# Antibody Fv variants against an AP2-like integrase domain

The target was an AP2-like DNA-binding integrase domain-containing protein from Actinomycetes.

Target sequence: MKGSTFRRCACRNPETGKHYGQSCPKLSNKRHGVWNVRQELPADEDGNRRTFRRSGYASKTEAQADLDKVRALLAIPSDDDPEGRTRIGDLLASVAAKKEAIPDFEETKRRFRTGQSLTAHMTVSEWLDE

Starting heavy (HC) and light (LC) chains, each numbered sequentially: VH: QVQLVQSGAEVRKPGASVTVSCKTSGYTSDDDNVVWVRQAPGQGLEWMGVIDLYDGKTYFAQKFKGRVTLTRDTSTSTVFMELSSLRSDDTAIYYCAREVDADKSKDQVYAMVFWGQGTLVTVSS VL: DIVMTQSPLSLPVTPGEAASISCRSSQSLVDSKGDNALDWYLQKPGQSPQLLIYLASNRYTGVPHRFSGSGSGTEFTLKISRVEAEDVGVYYCMQSDVGYTFGQGTKVEIK

A model of the two together, with the target as the first chain:
Amino acid sequence: MKGSTFRRCACRNPETGKHYGQSCPKLSNKRHGVWNVRQELPADEDGNRRTFRRSGYASKTEAQADLDKVRALLAIPSDDDPEGRTRIGDLLASVAAKKEAIPDFEETKRRFRTGQSLTAHMTVSEWLDE
Amino acid sequence: QVQLVQSGAEVRKPGASVTVSCKTSGYTSDDDNVVWVRQAPGQGLEWMGVIDLYDGKTYFAQKFKGRVTLTRDTSTSTVFMELSSLRSDDTAIYYCAREVDADKSKDQVYAMVFWGQGTLVTVSS
Amino acid sequence: DIVMTQSPLSLPVTPGEAASISCRSSQSLVDSKGDNALDWYLQKPGQSPQLLIYLASNRYTGVPHRFSGSGSGTEFTLKISRVEAEDVGVYYCMQSDVGYTFGQGTKVEIK
């Protein structure tokens, strides 16, 4: 499953009023734009494609740190465990939609291996321990 | 110590193409840029293009669009610059430079800290 | 396209004198983070260019304190407080906000 960090800006072409997107002439400057995370997720139960998306990172380092966390969680199920991959996909899709903190790896791994719900709400204490 | 080592001098006839390689040793950051700059005899520095080593995206000076191709081989830490449809006024020293985070105490400061030794390309009939 | 204009293009100096090099851009170089995307390079005779100053005013590691950069927006200055024989060469400003553009260069030489 593919994942990347990339920069995006809100610059508009003054002649058309449309966003430049990836054609923005300032994107040669690595300081321009904000960093984003995109990671393909396992499909849902119905086979629909899903993507973890998050924006607003001030630096590549911050974006990459979150991408690494997401990819670590995606690696918890084995390759021959499609139900497990769907469970992790459901978790990450919910985290993205709700703009929540990315779950702790060790706690998620523990819940996955013991069959506990992955989507149970974390306490404030669990968040602070991350 | 970081070094950028470029391929050797080249002689070409007008209309031909040339490829210059730039290999980095002693450095492994995957998010640097490699910038290509040339200098004609007795002239100043002229930017040609840049390749982002993280995603392979390229940007070119308008003058060189359509004639310059930049590629990378991440397994060998090497970048390649190809200039096609050569003319006599393409005779120059061609430099690669690595644009790196120059000041880790600040928020992502990029500058061309490391430069290759230069490659003389001579275009003559 | 951003145009970068340096002056003077030739600067003969006596050792121990101060030197000042001007660089002007055709548009503001204040980037998306609020910094001036302007660097200074020195090319000594027979050598590759070397970084002196980044983001208008910051000395790169190992650059002597006699070099200082200042300015913002469209006008920038490199000063050498006391020129030494080893400072001879061609000085370039370069913008990096939209692609890259070098100034024409300023040749500093001992008179």
């Amino acid at each position: 499953m593919k994942g990347s960090t990339f920069r995006r800006c809100a610059c508009r072409n003054p002649e058309t009023g449309k966003h430049y997107g990836q054609s923005c002439p300032k994107l040669s400057n690595k300081r321009h734009g904000v960093w984003n995370v995109r990671q393909e997720l396992p499909a849902d139960e119905d086979g629909n494609r899903r993507t973890f998306r998050r924006s607003g990172y001030a630096s590549k380092t911050e974006a990459q740190a979150d991408l690494d966390k997401v990819r670590a969680l995606l690696a918890i199920p084995s390759d021959d465990d499609p139900e497990g991959r769907t469970r992790i996909g459901d978790l990450l899709a919910s985290v993205a939609a709700k703009k929540e903190a990315i779950p702790d790896f060790e706690e998620t791994k523990r819940r996955f291996r013991t069959g506990q719900s992955l989507t149970a709400h974390m306490t404030v204490s669990e968040w602070l321990d991350e | 110590q970081v070094q950028l080592v470029q391929s050797g001098a080249e002689v070409r006839k007008p209309g031909a193409s040339v490829t210059v390689s730039c290999k980095t040793s002693g450095y492994t950051s995957d998010d640097d840029n490699v910038v290509w700059v040339r200098q004609a005899p007795g002239q100043g520095l002229e930017w040609m293009g840049v390749i982002d080593l993280y995603d392979g995206k390229t940007y070119f000076a308008q003058k060189f669009k359509g004639r310059v191709t930049l590629t990378r081989d991440t397994s060998t830490s090497t970048v390649f610059m190809e200039l096609s449809s050569l003319r006599s006024d393409d005779t120059a020293i061609y430099y690669c430079a690595r644009e790196v985070d120059a000041d880790k105490s600040k928020d992502q400061v990029y500058a061309m800290v490391f430069w290759g030794q230069g490659t003389l390309v001579t275009v003559s009939s | 396209d951003i145009v970068m204009t340096q002056s003077p293009l030739s600067l003969p100096v006596t050792p121990g004198e101060a030197a000042s090099i001007s660089c002007r851009s055709s548009q503001s170089l204040v980037d998306s983070k609020g910094d001036n995307a302007l660097d200074w390079y020195l090319q000594k005779p027979g050598q590759s260019p070397q970084l002196l100053i980044y983001l208008a005013s910051n000395r790169y590691t190992g650059v002597p304190h006699r070099f200082s950069g200042s300015g913002s927006g469209t006008e920038f200055t490199l000063k050498i407080s006391r020129v030494e024989a080893e400072d001879v060469g061609v000085y370039y400003c370069m913008q990096s906000d939209v692609g890259y553009t070098f100034g024409q260069g300023t040749k500093v030489e001992i008179k």

All structures and changes in binding described here were predicted, not measured.

## CDR-H1 and CDR-L1

The predicted interaction with the target suffered in the HC Asp32Tyr variant. This CDR-H1 aspartate had only grazed target Lys30, and with tyrosine there the complex could not be placed reliably. So faint a contact explained little, though losing negative charge near a lysine may have mattered. The starting design remained the template, the best design so far and the basis for the next variant.

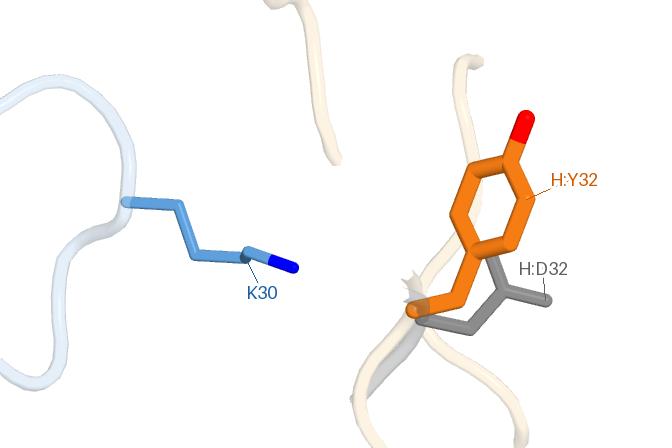
HC Asp32Tyr beside target Lys30, with the old side chain in gray, the new one in orange and target residues in blue. Dashes in these pictures mark polar contacts in a single prediction; only those that persist from model to model count as bonds in the text.

When LC Asp31Ile was applied, predicted binding went down sharply. The aspartate, in CDR-L1, had formed a salt bridge with target Arg31, and the variant had no dependable binding mode. Isoleucine cannot pair with a guanidinium group, so the lost charge partner was the likely cause. The aspartate stayed.

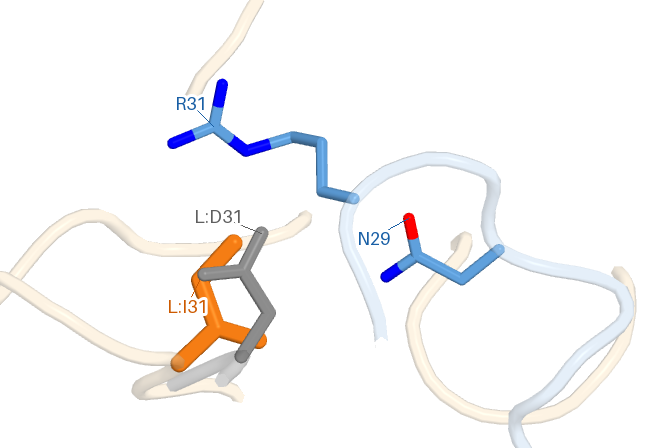
LC Asp31Ile near target Asn29 and Arg31, with the variant laid onto the earlier design's pose.

## The CDR-H2 aromatics

For HC Tyr54His, the model gave improved binding. The tyrosine had hydrogen-bonded to target Thr5 and Gln64 and rested against target Lys60. Histidine gave up Gln64 but bonded to Lys60 and to both the side chain and backbone of Thr5, while nestling against Thr5, Trp35 and Lys60. The smaller ring, whose nitrogens can donate or accept hydrogen bonds, apparently fitted this partly polar site better. This variant became the template.

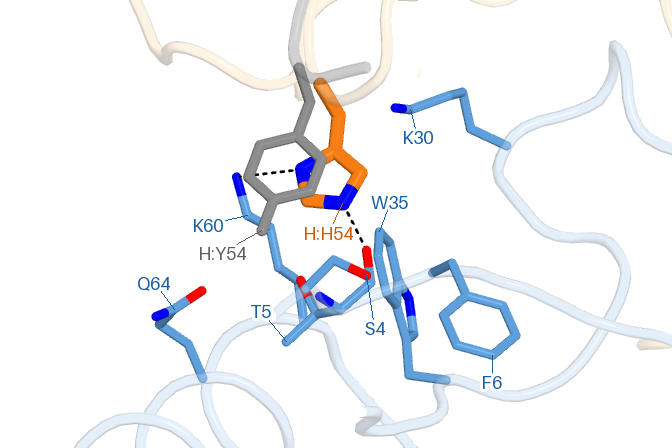
HC Tyr54His among target Thr5, Trp35, Lys60 and Gln64.

HC Tyr59Leu + LC Ser96Gly was expected to leave affinity about the same. HC Tyr59 had lain against target Leu27 and Ser28, whereas leucine met target Pro25. In CDR-L3, serine and glycine alike only brushed target Asn29. LC Tyr100 gained packing with target Ser28, and HC Asn33 lost its packing with target Lys30. The exchanges seemed to balance, and neither mutation was kept.

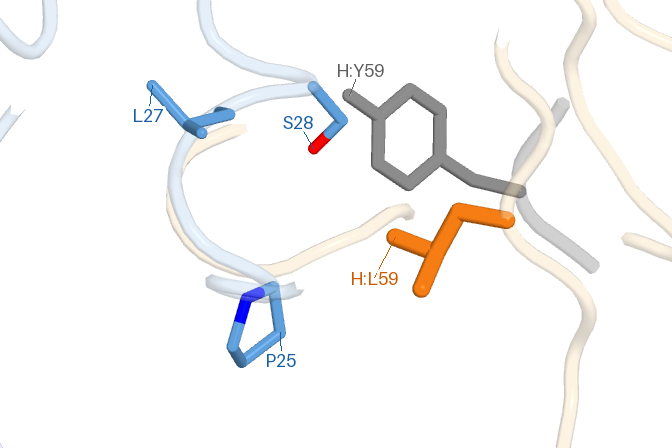
HC Tyr59Leu beside target Pro25, Leu27 and Ser28.

## Around target Lys30

Introducing HC Asn33Asp + HC Glu99Asp + LC Ser32Leu gave much looser predicted binding. HC Asn33 had hydrogen-bonded to the backbone of target Ser28 and leaned on target Lys30, LC Ser32 had bonded to target His32, and HC Glu99 had made no consistent contact. No trustworthy pose emerged. Aspartate lacks asparagine's amide donor and leucine lacks serine's hydroxyl, so either bond could have been forfeited, but the blame could not be apportioned. The template was unchanged.

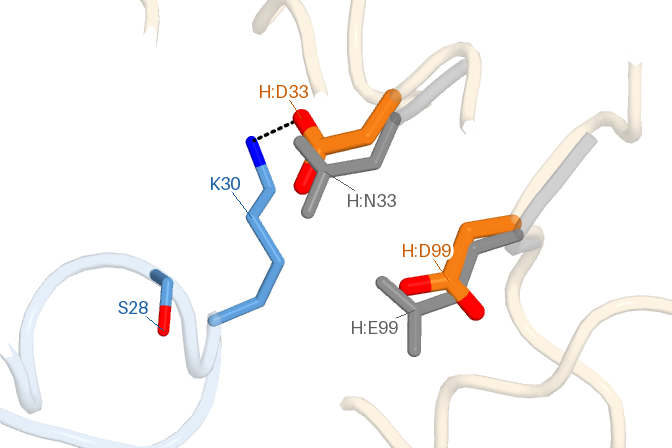
HC Asn33Asp and HC Glu99Asp with target Ser28 and Lys30.

The modelled interaction suffered with HC Asp52Tyr. In the template, this CDR-H2 carboxylate formed salt bridges with target Arg7 and Lys30, while the variant's placement was uncertain. A bulky, neutral ring was probably a poor substitute between positive side chains, and the aspartate was retained.

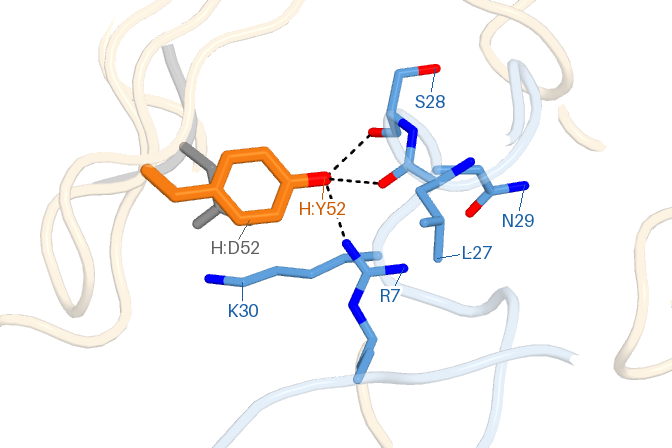
HC Asp52Tyr near target Arg7 and Lys30.

With HC Asp52Tyr + HC Tyr110Arg applied, computed binding went down. Here HC Tyr52 did find a position, lying against target Lys30 and bonding to the backbone of target Leu27 and Ser28, but the salt bridges were gone. In CDR-H3, arginine put a positive charge close to Lys30, where HC Tyr110 had provided packing. HC Asn33 and Asp107 made new contacts, while HC His54 lost a bond to target Thr5 and HC Gln108 lost one to target Arg31. Repulsion was plausible, but HC Asp52Tyr had already been unfavorable alone, so the arginine's share was unclear. Both were dropped.

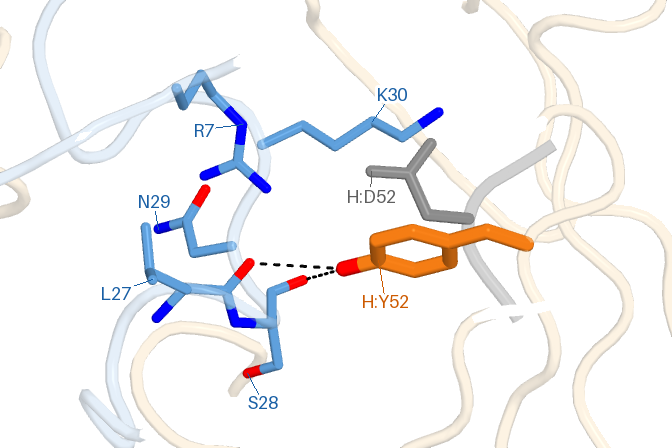
HC Asp52Tyr with target Arg7, Leu27, Ser28 and Lys30.

## The light chain loops and CDR-H2

The model returned impaired binding for LC Ala37Gly + LC Val98Trp. LC Ala37 had scarcely reached target Asn29, while LC Val98, in CDR-L3, had sat against target Pro25 and Lys26 at the start of a helix. The variant could not be positioned with confidence. Tryptophan may have been too bulky, or glycine may have loosened CDR-L1, and neither was carried forward.

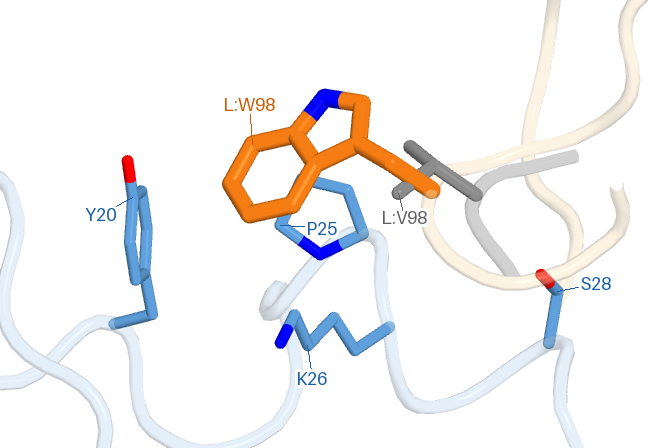
LC Val98Trp near target Tyr20, Pro25, Lys26 and Ser28.

HC His54Tyr + LC Ala37Leu + LC Tyr100Asp was expected to lower affinity greatly. The reversion removed the histidine that had engaged target Thr5, Trp35 and Lys60, and no reliable complex was obtained. LC Ala37 and Tyr100 had made only glancing contact with target Asn29 and Ser28, respectively. Tyrosine at HC 54 had been workable in the starting design, so the LC mutations probably added to the loss, perhaps by disturbing the loops themselves. The template stood.

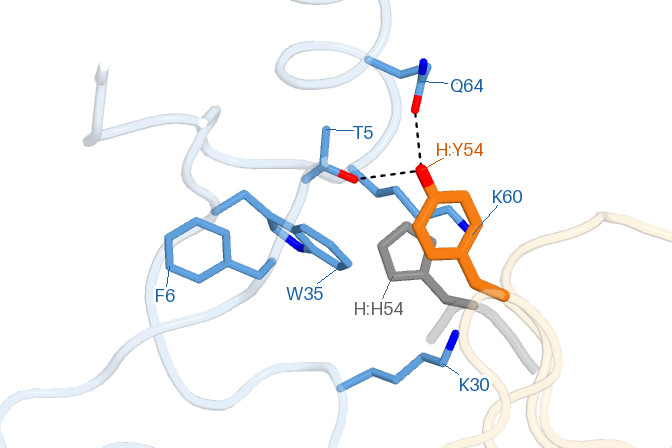
HC His54Tyr among target Thr5, Trp35, Lys60 and Gln64.

On introducing HC Lys57Arg + HC Asp107Pro + LC Asp97Val, we saw tighter predicted binding. HC Lys57 had hydrogen-bonded to target Gln22; arginine, with its broader array of donors, kept that bond, reached the Gln22 backbone and added packing. Proline at HC 107, like the aspartate, only skimmed target Arg31. Valine at LC 97 surrendered a salt bridge to target Lys26 and a hydrogen bond to target Asn29, but the LC Ser96 backbone picked up Asn29, and LC Lys33 bonded to the Arg31 backbone. No mutation could be credited individually, though the Lys26 salt bridge was evidently dispensable in this combination. All three entered the template.

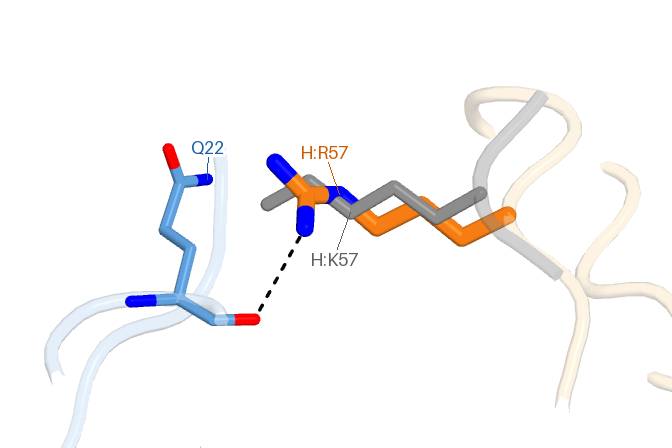
HC Lys57Arg beside target Gln22.

## Around target Lys60

The predicted interaction suffered in the HC Asp30Ala variant. A salt bridge from CDR-H1 to target Lys60 gave way to a hydrogen bond from the alanine's backbone. HC Asn33 and His54 also lost their bonds to the backbone of target Ser28 and Thr5, respectively, and HC Asp52 lost target Arg7. The carboxylate may thus have helped seat the neighboring loops, and it was kept.

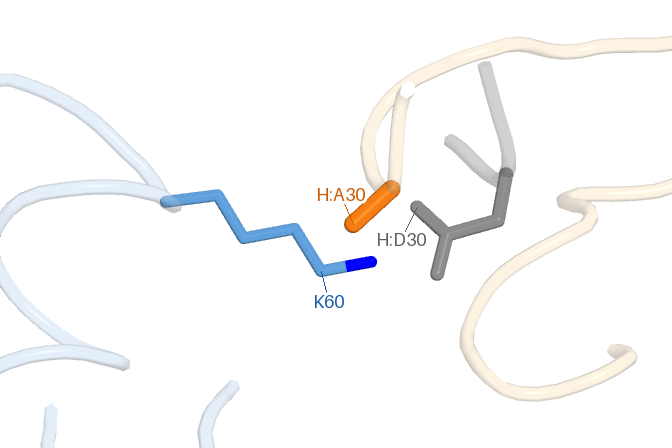
HC Asp30Ala beside target Lys60.

Applying HC Asp30Pro + HC Tyr59Asp sent modelled binding down. Proline lay against target Thr61 instead of pairing with Lys60, and aspartate at HC 59 hardly reached target Ser28, abandoning the tyrosine's packing with Leu27 and Ser28. New contacts linked HC Asp31 to target Thr61, HC Asp52 to Lys60 and HC His54 to Gln64, but the same Ser28, Thr5 and Arg7 interactions vanished as with alanine. That shared pattern suggested the missing HC Asp30 was partly responsible. Neither mutation was adopted.

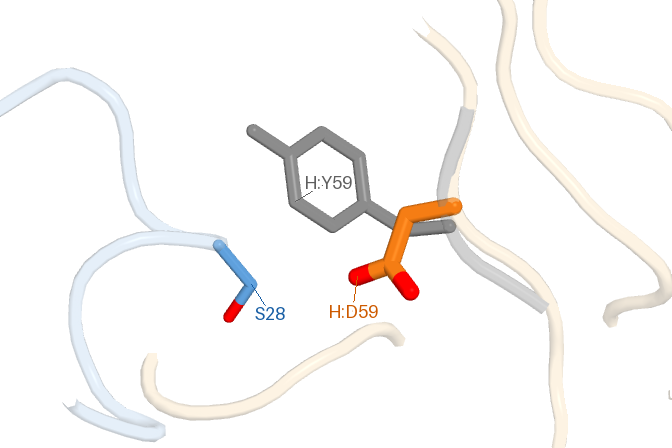
HC Tyr59Asp near target Ser28, with the old binder laid onto the new pose.

For HC His54Tyr + HC Gln108Arg, the prediction was impaired binding. Tyrosine kept a bond to target Thr5 and packing with Trp35 and Lys60, but lost the bonds to Lys60 and the Thr5 backbone. Arginine preserved the HC 108 backbone bond to target Arg31 but not glutamine's bond to the backbone of target Ala58. HC Asp31 also slipped off Lys60, and LC Lys33 lost its Arg31 backbone bond. This agreed with the earlier preference for histidine, although extra positive charge near Arg31 may have contributed. The template was retained.

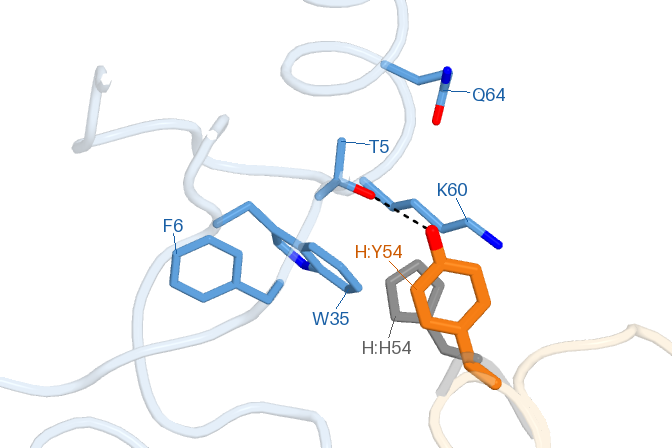
HC His54Tyr with target Thr5, Trp35, Lys60 and Gln64.

## CDR-L1 and CDR-L3

LC Ser32Tyr + LC Val98Met was expected to raise affinity. Serine's hydrogen bond to target His32 was replaced by a ring lying along target His32, Gly33 and Val34, where a loop enters a strand. Methionine kept valine's contacts with target Pro25 and Lys26, its flexibility perhaps suiting a site where the tryptophan variant had fared poorly. HC Tyr110 gained packing with target Arg31, while LC Lys33 lost its bond to that residue's backbone. The broader aromatic contact was a plausible source of the gain, but was not tested alone. Both mutations were kept.

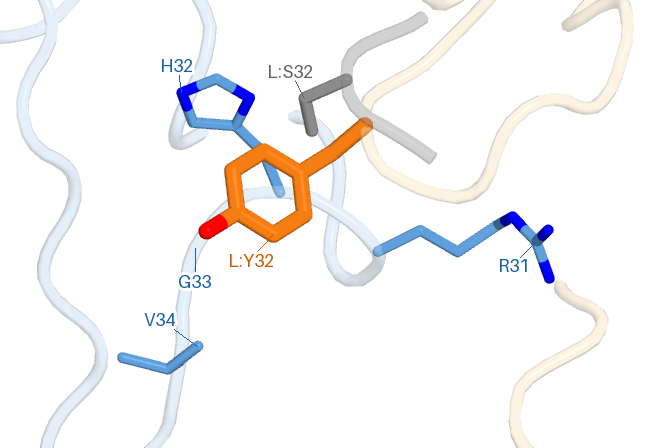
LC Ser32Tyr along target Arg31, His32, Gly33 and Val34.

## What the target wants

That last variant was the best overall, combining HC Tyr54His + HC Lys57Arg + HC Asp107Pro + LC Ser32Tyr + LC Asp97Val + LC Val98Met. It was predicted to bind far better than the starting design, with moderate confidence in the interface.

Final sequences: VH: QVQLVQSGAEVRKPGASVTVSCKTSGYTSDDDNVVWVRQAPGQGLEWMGVIDLHDGRTYFAQKFKGRVTLTRDTSTSTVFMELSSLRSDDTAIYYCAREVDADKSKPQVYAMVFWGQGTLVTVSS VL: DIVMTQSPLSLPVTPGEAASISCRSSQSLVDYKGDNALDWYLQKPGQSPQLLIYLASNRYTGVPHRFSGSGSGTEFTLKISRVEAEDVGVYYCMQSVMGYTFGQGTKVEIK

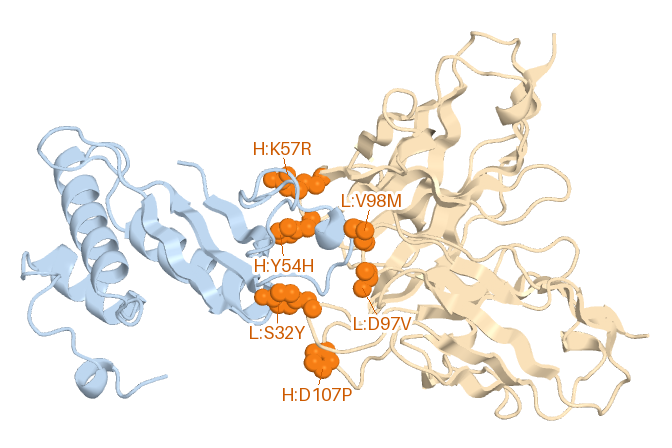
The final complex, with the target in pale blue, the binder in pale orange and side chains that differ from the start as orange spheres.

The predictions favored carboxylates facing the target's basic residues: HC Asp52 for Arg7 and Lys30, LC Asp31 and Asp35 for Arg31, and HC Asp30 and Asp31 near Lys60, with HC Asp31 holding that salt bridge in the final model. They also favored a compact, polar ring at HC 54 for target Thr5 and Trp35, and retained HC Asn33 against target Ser28 and Lys30. Supported only in combinations were arginine at HC 57 for target Gln22, tyrosine at LC 32 along target His32 to Val34, and a moderately sized hydrophobic side chain at LC 98 for target Pro25 and Lys26.

The predictions disfavored neutral replacements for HC Asp30, Asp32 and Asp52 and, especially, LC Asp31. Less certainly, they argued against tryptophan at LC 98 and new CDR-H3 arginines beside target Lys30 and Arg31.